Side-chain replacements in an antibody Fv modelled against an AraC family regulator

The target was an AraC family transcriptional regulator from Eubacteriales, or possibly one domain of it. Its site combined helical surfaces with adjoining loops and mixed hydrophobic, polar and acidic side chains.

Target sequence: MEDATQFFNEHFAEDFSIEDYTQSRHVSTCWFIRSFKRYNDVTPMQYILNLRITNAKTLLRTTTFSVADVTAIVGYENPLYFSRLFKKQTGLPPSEFRNNHDVMFITKNDYEI

Starting Fv: VH: DVQLQESGPGLVKPSQSLSLTCSVTGYSITRGLFWNWIRQFPGNKLEWMGYILSFGVTIYNPSLKNRVSITRDTSKNQFFLKLNSVTAEDTARYYCTRSRRGFDYWGQGTLVTVSA VL: DIVMTQSQKFMSTSVGDRVSITCKASQNVNKYVAWYQQKPGQSPKLLIYSASNRYTGVPDRFTGSGSGTDFTLTINNMKSEDLADYFCQQDYGLLFTFGAGTKLELK

The two are predicted to dock like this:
Amino acid sequence: MEDATQFFNEHFAEDFSIEDYTQSRHVSTCWFIRSFKRYNDVTPMQYILNLRITNAKTLLRTTTFSVADVTAIVGYENPLYFSRLFKKQTGLPPSEFRNNHDVMFITKNDYEI
Amino acid sequence: DVQLQESGPGLVKPSQSLSLTCSVTGYSITRGLFWNWIRQFPGNKLEWMGYILSFGVTIYNPSLKNRVSITRDTSKNQFFLKLNSVTAEDTARYYCTRSRRGFDYWGQGTLVTVSA
Amino acid sequence: DIVMTQSQKFMSTSVGDRVSITCKASQNVNKYVAWYQQKPGQSPKLLIYSASNRYTGVPDRFTGSGSGTDFTLTINNMKSEDLADYFCQQDYGLLFTFGAGTKLELK
Repeated sequence: MEDATQFFNEHFAEDFSIEDYTQSRHVSTCWFIRSFKRYNDVTPMQYILNLRITNAKTLLRTTTFSVADVTAIVGYENPLYFSRLFKKQTGLPPSEFRNNHDVMFITKNDYEI
Repeated sequence: DVQLQESGPGLVKPSQSLSLTCSVTGYSITRGLFWNWIRQFPGNKLEWMGYILSFGVTIYNPSLKNRVSITRDTSKNQFFLKLNSVTAEDTARYYCTRSRRGFDYWGQGTLVTVSA
Repeated sequence: DIVMTQSQKFMSTSVGDRVSITCKASQNVNKYVAWYQQKPGQSPKLLIYSASNRYTGVPDRFTGSGSGTDFTLTINNMKSEDLADYFCQQDYGLLFTFGAGTKLELK
């Protein structure tokens, strides 16, 4: 399971399927999903979603990238789909998330970690 | 505390590929936001070549016409530059850098000369 | 492609002077401009980010100002150690670009 999380951490923005991953490792997809969830408390699909959303939040807060560019960078093709998904996961659409009191969320960590 | 160090061949023949390594100590390349390659030509002009984000996605300067690729090895805390089909115009000092707002850490740079 | 123009390639100055170096962006970059100092044989050093924020350890005689398209780096009470090349750079959006630089020289 550590190999799977490391792979997903490095490839979450790419167009791949869980089935392609399990086929290349010669394991059943059903067994993998159950084992992954037992080990990580979330499914592989949810794990990838969380990575994409977390990195989108970081990009929105710390860069001037357009929503369309953030969408593409984190692995989605359709900005409208991504905006709805982002709102579902965070409570705000991406543009509103970026604008929501950015001064309160700016940290010294940008240069002082 | 944080240090970046460029390494690689200082002389490359025209039409071949330039390959450089940035070794990072004191900070993980999976943290921060942008891990960049920047070059400085004779005459001091600076050109940003591209970056790899802390989570592995790459963005390149379109002026390099897809000749550039940036990769990493997170287990060695290194990231790499490859520039294909070099000419004498690619002779420059090559820097690796880190950034979030502005480029706050720079390597010392390595001179690469493209000559027959 | 955002072009950063430093119209002054060279500036003559004296110790103690107030010096202003300008940079113009080809389109609105909001406040997302950084300034760098480079001395001979050294890597560039970050001075100012986001138009007006001094980087850690930079003396307060260095100040940055501007927004939109017009940006200025000002050195108050110029010292001999401040003779260097100065570059502006925009970090608005995906792509980063530098100005051509301004060299400060003694009169």

All structures and outcomes were computed predictions, and none was tested experimentally. Heavy- and light-chain residues carry the prefixes H: and L:, and unprefixed residues belong to the target. Numbering is sequential along each chain. Each candidate was built from and compared with the reference, the best design up to that point.

1. The first candidate changed H:valine 57 to leucine and H:arginine 101 to leucine. H:Val57 had packed against Ile73, while H:Arg101 had hydrogen-bonded to the Thr62 backbone and engaged Tyr111. The pair was predicted to destabilize the complex severely and was dropped. No reliable pose emerged. Leucine cannot make arginine's side-chain hydrogen bond, although either replacement could have been responsible.

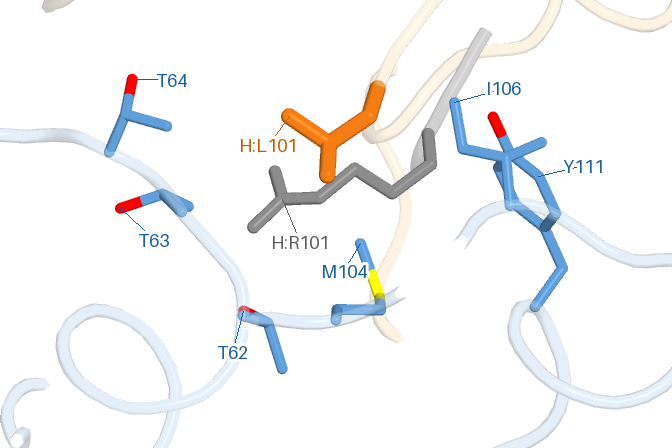
H:arginine 101 to leucine near Thr62 and Tyr111, with the old side chain gray, the new one orange and target residues blue. Here and below, any dashes link polar atoms that lie close in one sampled model; only those that persist from model to model count as bonds in the text.

2. The replacements were H:glycine 32 to leucine and H:arginine 100 to glutamate. H:Gly32 had made no stable contact, and H:Arg100 had rested on Asp110 and Tyr111. A predicted gain made this the reference. Neither new residue touched the target consistently, and hydrogen bonds from H:Thr74 to Glu10 and from H:Arg101 to Thr62 disappeared, so the contacts did not explain the gain.

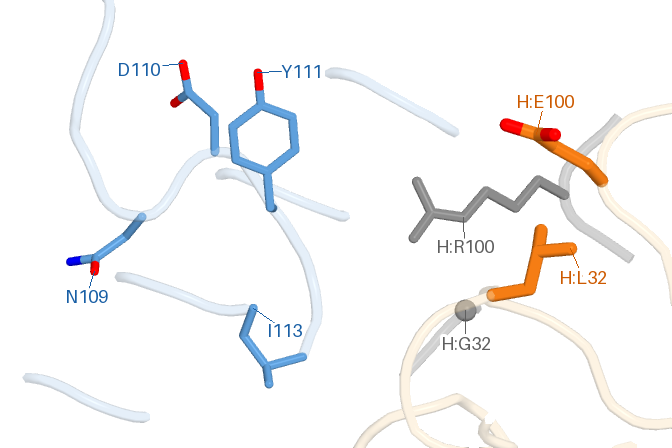
H:arginine 100 to glutamate and H:glycine 32 to leucine, with Asp110 and Tyr111.

3. This candidate combined H:leucine 33 to methionine with H:phenylalanine 55 to glycine. H:Leu33 had lacked a lasting contact, whereas H:Phe55 had nestled among Phe12, Asn55, Leu59 and Ile73. The predicted loss was large, and the reference stood. The binder could not be placed with confidence, probably because glycine left a largely hydrophobic patch uncovered.

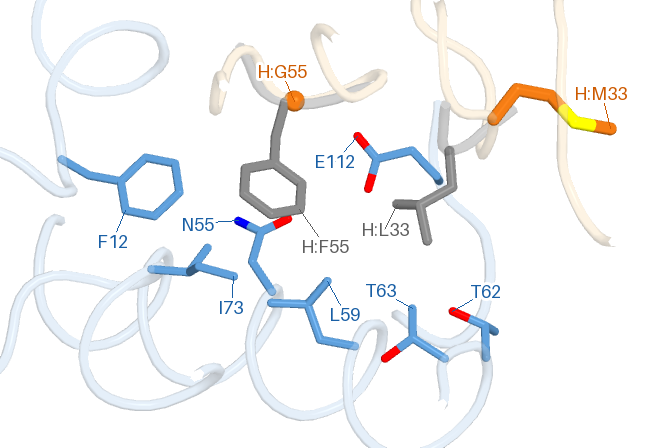
H:phenylalanine 55 to glycine and H:leucine 33 to methionine, overlaid on the reference pose near Phe12, Leu59 and Ile73.

4. Here the changes were H:valine 57 to threonine, L:tyrosine 92 to serine and L:leucine 94 to isoleucine. The original residues had met Ile73, Thr64, and the Phe65/Asp69 surface, respectively. The combination was computed to be highly unfavorable and was discarded. With no dependable pose, the cause could not be traced to one replacement.

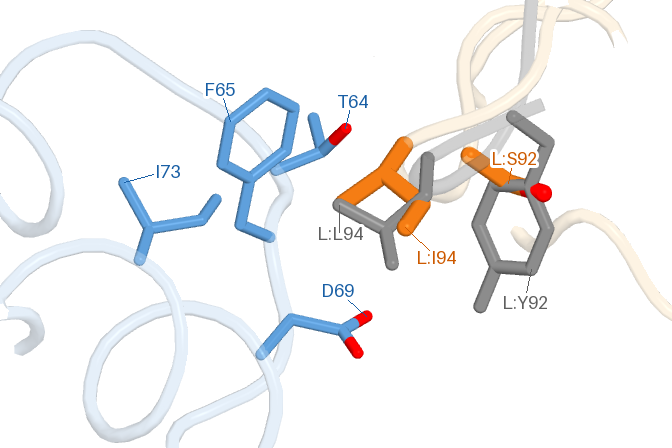
L:leucine 94 to isoleucine and L:tyrosine 92 to serine, with Thr64, Phe65 and Asp69.

5. H:valine 57 to threonine, at the Ile73 contact, was paired with L:aspartate 91 to isoleucine, where the aspartate had grazed Thr64. Binding was predicted to diminish sharply, and neither change was kept. Both new residues retained those contacts, and the backbone hydrogen bond to Thr64 passed from L:Gly93 to L:Tyr92. These modest differences did not account for the loss.

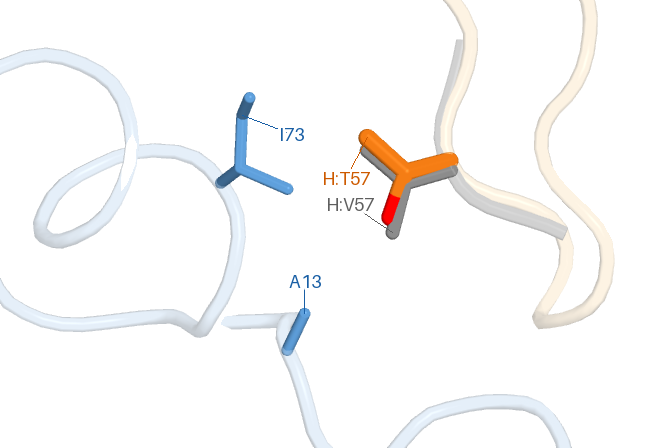
H:valine 57 to threonine, with Ala13 and Ile73.

6. The next candidate carried H:tyrosine 51 to tryptophan and L:tyrosine 92 to serine. H:Tyr51 had only brushed Phe65, and L:Tyr92 had lain against Thr64. Predicted binding was essentially unchanged, so the reference remained. In a shifted pose, H:Trp51 packed against Phe65, the L:Ser92 backbone bonded to Thr64, H:Leu32 reached Leu59 and Ile106, and H:Arg31 formed a salt bridge with Asp110. These additions may have been offset as H:Phe55 left Asn55 and Leu59 and L:Gly93 lost its hydrogen bond.

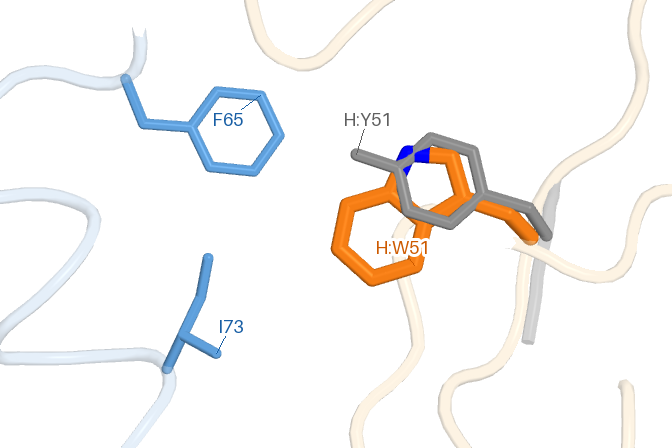
H:tyrosine 51 to tryptophan, with Phe65 and Ile73.

7. H:serine 54 to valine accompanied H:phenylalanine 55 to glutamine. The serine had no regular target partner, while the phenylalanine had covered the patch around Phe12 and Ile73. A steep predicted loss ruled the pair out. The pose was uncertain, and a polar amide was plausibly a poor substitute for the aromatic ring.

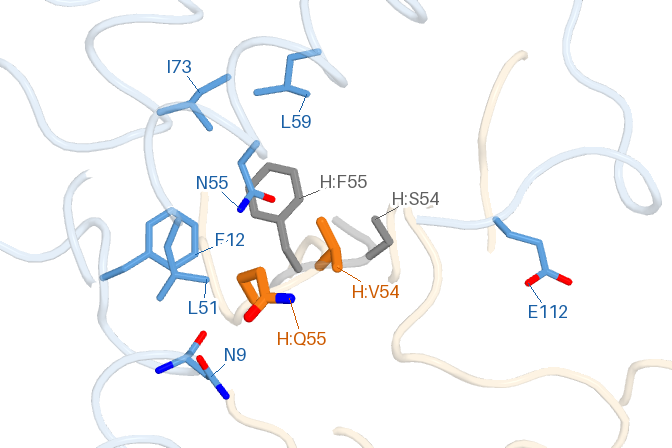
H:phenylalanine 55 to glutamine and H:serine 54 to valine, with Phe12, Asn55, Leu59 and Ile73.

8. The replacements were H:valine 57 to threonine, H:isoleucine 59 to methionine and L:leucine 94 to tyrosine. Both heavy-chain residues had contacted Ile73, and L:Leu94 had contacted Phe65 and Asp69. The set was predicted to destabilize the complex greatly and was rejected. No credible pose was found. Tyrosine may have been too bulky, but its effect was not isolated.

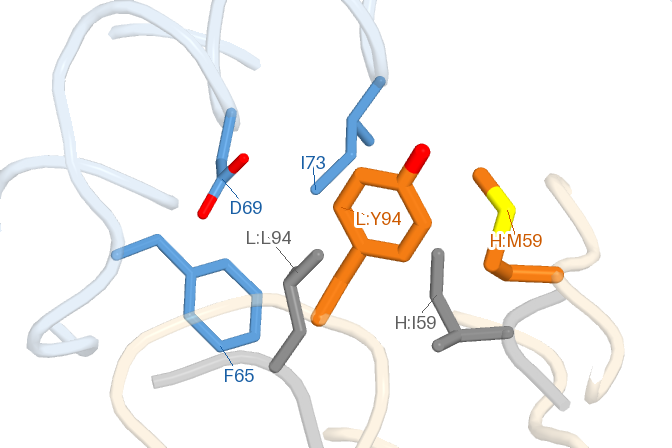
L:leucine 94 to tyrosine and H:isoleucine 59 to methionine, with Phe65, Asp69 and Ile73.

9. H:valine 57 to threonine and L:tyrosine 92 to serine were tested as a pair, altering the contacts with Ile73 and Thr64. The result was computed to be strongly unfavorable, leaving the reference in place. Again the pose was unresolved. Because candidate 6 had tolerated the serine, this reference may have accommodated H:Thr57 poorly.

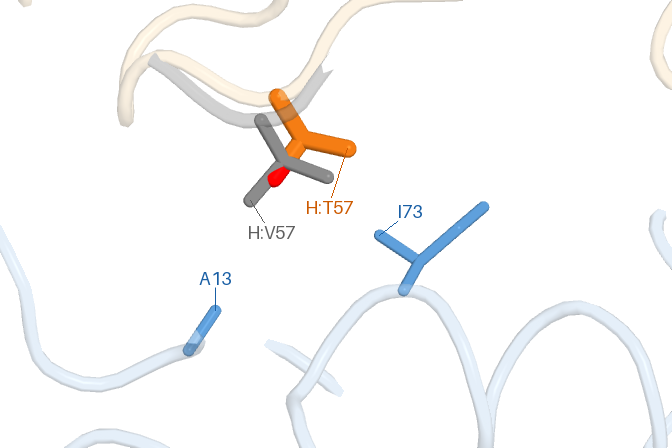
H:valine 57 to threonine beside Ala13 and Ile73.

10. This candidate introduced H:arginine 31 to glutamine, H:phenylalanine 55 to proline and L:tyrosine 92 to leucine. H:Arg31 had skimmed Glu112 and Ile113, H:Phe55 had occupied the Phe12 patch, and L:Tyr92 had touched Thr64. The changes were predicted to diminish binding drastically and were abandoned. No trustworthy pose resulted. Proline removed the aromatic ring and may also have distorted CDR-H2.

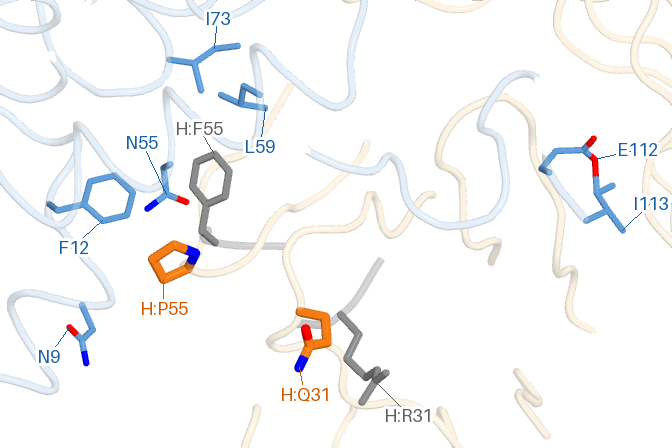
H:phenylalanine 55 to proline and H:arginine 31 to glutamine, with Phe12, Ile73, Glu112 and Ile113.

11. H:leucine 33 to tryptophan, at a position without stable contact, was joined by H:phenylalanine 55 to methionine, at the Phe12 patch. The reference was retained after a large predicted loss. Placement was again unreliable. Hydrophobicity alone may not have replaced the flat ring, though the tryptophan could also have interfered.

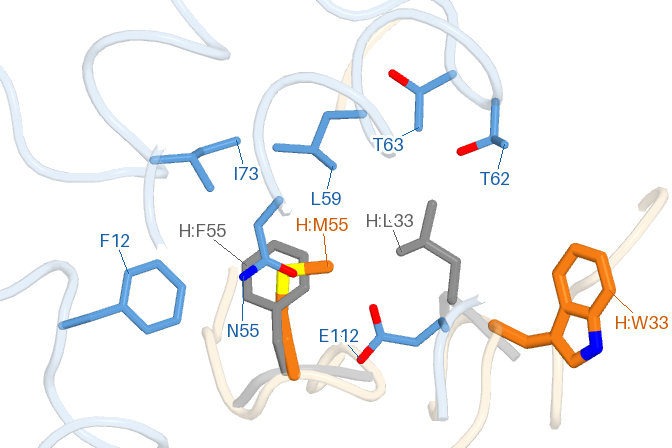
H:phenylalanine 55 to methionine and H:leucine 33 to tryptophan, overlaid on the reference pose near Phe12, Leu59 and Ile73.

12. The changes were H:tyrosine 51 to tryptophan, L:tyrosine 32 to valine and L:aspartate 91 to isoleucine. H:Tyr51 had grazed Phe65, L:Tyr32 had packed against Thr64, and L:Asp91 had just reached Thr64. Together they were predicted to stabilize the complex and became the reference. The pose moved, with H:Trp51 against Phe65, L:Val32 against Thr64, and L:Ile91 lightly touching both. H:Leu32 gained Leu59, H:Phe34 gained Thr63, H:Phe55 exchanged Leu59 for Glu10, and L:Gly93 lost its hydrogen bond. Broader nonpolar packing probably helped, but no single replacement could be credited.

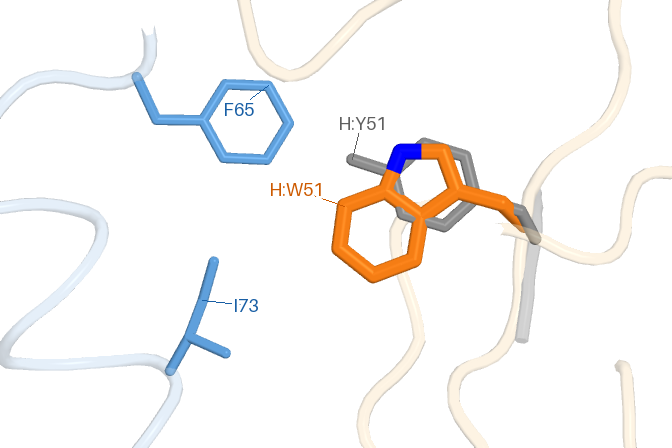
H:tyrosine 51 to tryptophan beside Phe65 and Ile73.

13. H:isoleucine 59 to valine was combined with L:tyrosine 92 to serine. H:Ile59 no longer had a steady contact, while L:Tyr92 had packed against Thr64 and bonded to it through the backbone. The pair was predicted to boost binding and was carried forward. L:Ser92 kept the hydrogen bond, suggesting that the ring was dispensable here. H:Val59 stayed clear of the target and L:Phe96 left Phe65, so the gain had no evident source in the contacts.

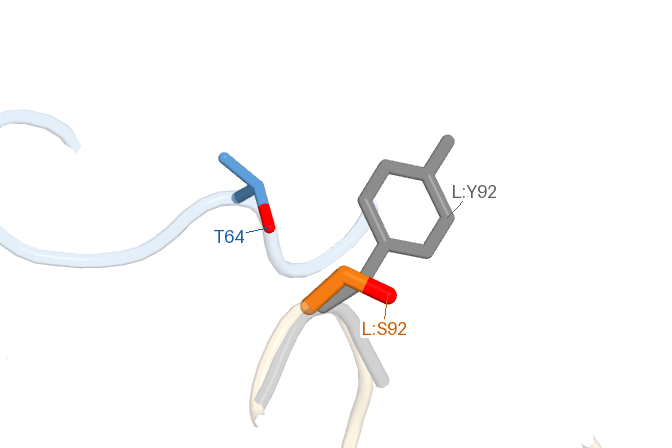
L:tyrosine 92 to serine, with Thr64.

14. This candidate made the replacements H:valine 57 to threonine, against Ile73, and L:leucine 94 to isoleucine, against Phe65 and Asp69. They were computed to be favorable and entered the reference. Both positions kept their packing, and H:Thr57 added a hydrogen bond to the Ile73 backbone. H:Trp51 moved from Phe65 to Ile73, and L:Phe96 returned to Phe65. Threonine had previously appeared only in large predicted losses, so its hydroxyl may have needed the altered pose to find a partner.

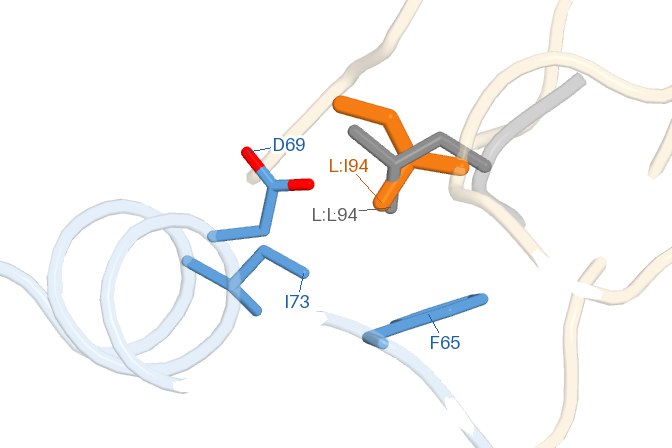
L:leucine 94 to isoleucine, with Phe65, Asp69 and Ile73.

15. H:phenylalanine 34 to isoleucine was paired with H:phenylalanine 55 to valine. H:Phe34 had covered Thr63 and Phe65, and H:Phe55 had spanned Glu10, Phe12, Ala13, Asn55 and Ile73. The predicted loss was severe, and the reference was kept. No convincing pose remained, probably because the smaller branched side chains could not cover the same surfaces.

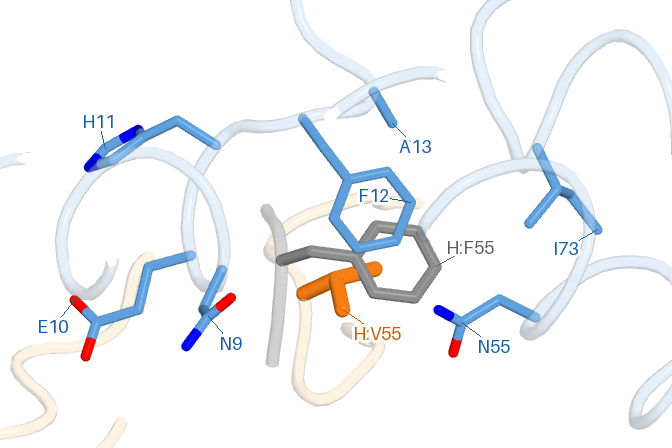
H:phenylalanine 55 to valine, overlaid on the reference pose near Glu10, Phe12, Asn55 and Ile73.

Candidate 14 was the best design overall, with a confidently modelled interface and a large predicted gain over the start. It combined H:Leu32, H:Trp51, H:Thr57, H:Val59 and H:Glu100 with L:Val32, L:Ile91, L:Ser92 and L:Ile94.

Final Fv: VH: DVQLQESGPGLVKPSQSLSLTCSVTGYSITRLLFWNWIRQFPGNKLEWMGWILSFGTTVYNPSLKNRVSITRDTSKNQFFLKLNSVTAEDTARYYCTRSERGFDYWGQGTLVTVSA VL: DIVMTQSQKFMSTSVGDRVSITCKASQNVNKVVAWYQQKPGQSPKLLIYSASNRYTGVPDRFTGSGSGTDFTLTINNMKSEDLADYFCQQISGILFTFGAGTKLELK

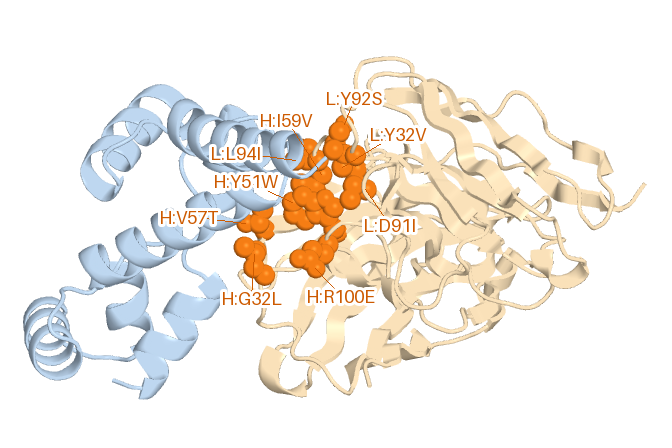
The final complex, with the target pale blue, the binder pale orange and side chains differing from the start as orange spheres.

The predictions favored an interface centered on H:Phe55, whose ring covered the patch around Phe12 and Ile73. Further hydrophobic cover came from H:Trp51 on Ile73, H:Leu32 on Thr58 and Leu59, and H:Phe34, L:Ile94 and L:Phe96 around Phe65. Small side chains sufficed beside Thr64, where L:Val32 packed and L:Ser92 bonded through its backbone. Hydrogen bonds also linked H:Thr57 to the Ile73 backbone and the framework residues H:Arg72 and H:Thr74 to Glu10.

The predictions argued most consistently against replacing H:Phe55 with small, polar or flexible residues, although every such candidate carried other changes too. They also disfavored introducing H:Thr57 before the surrounding interface had been reshaped.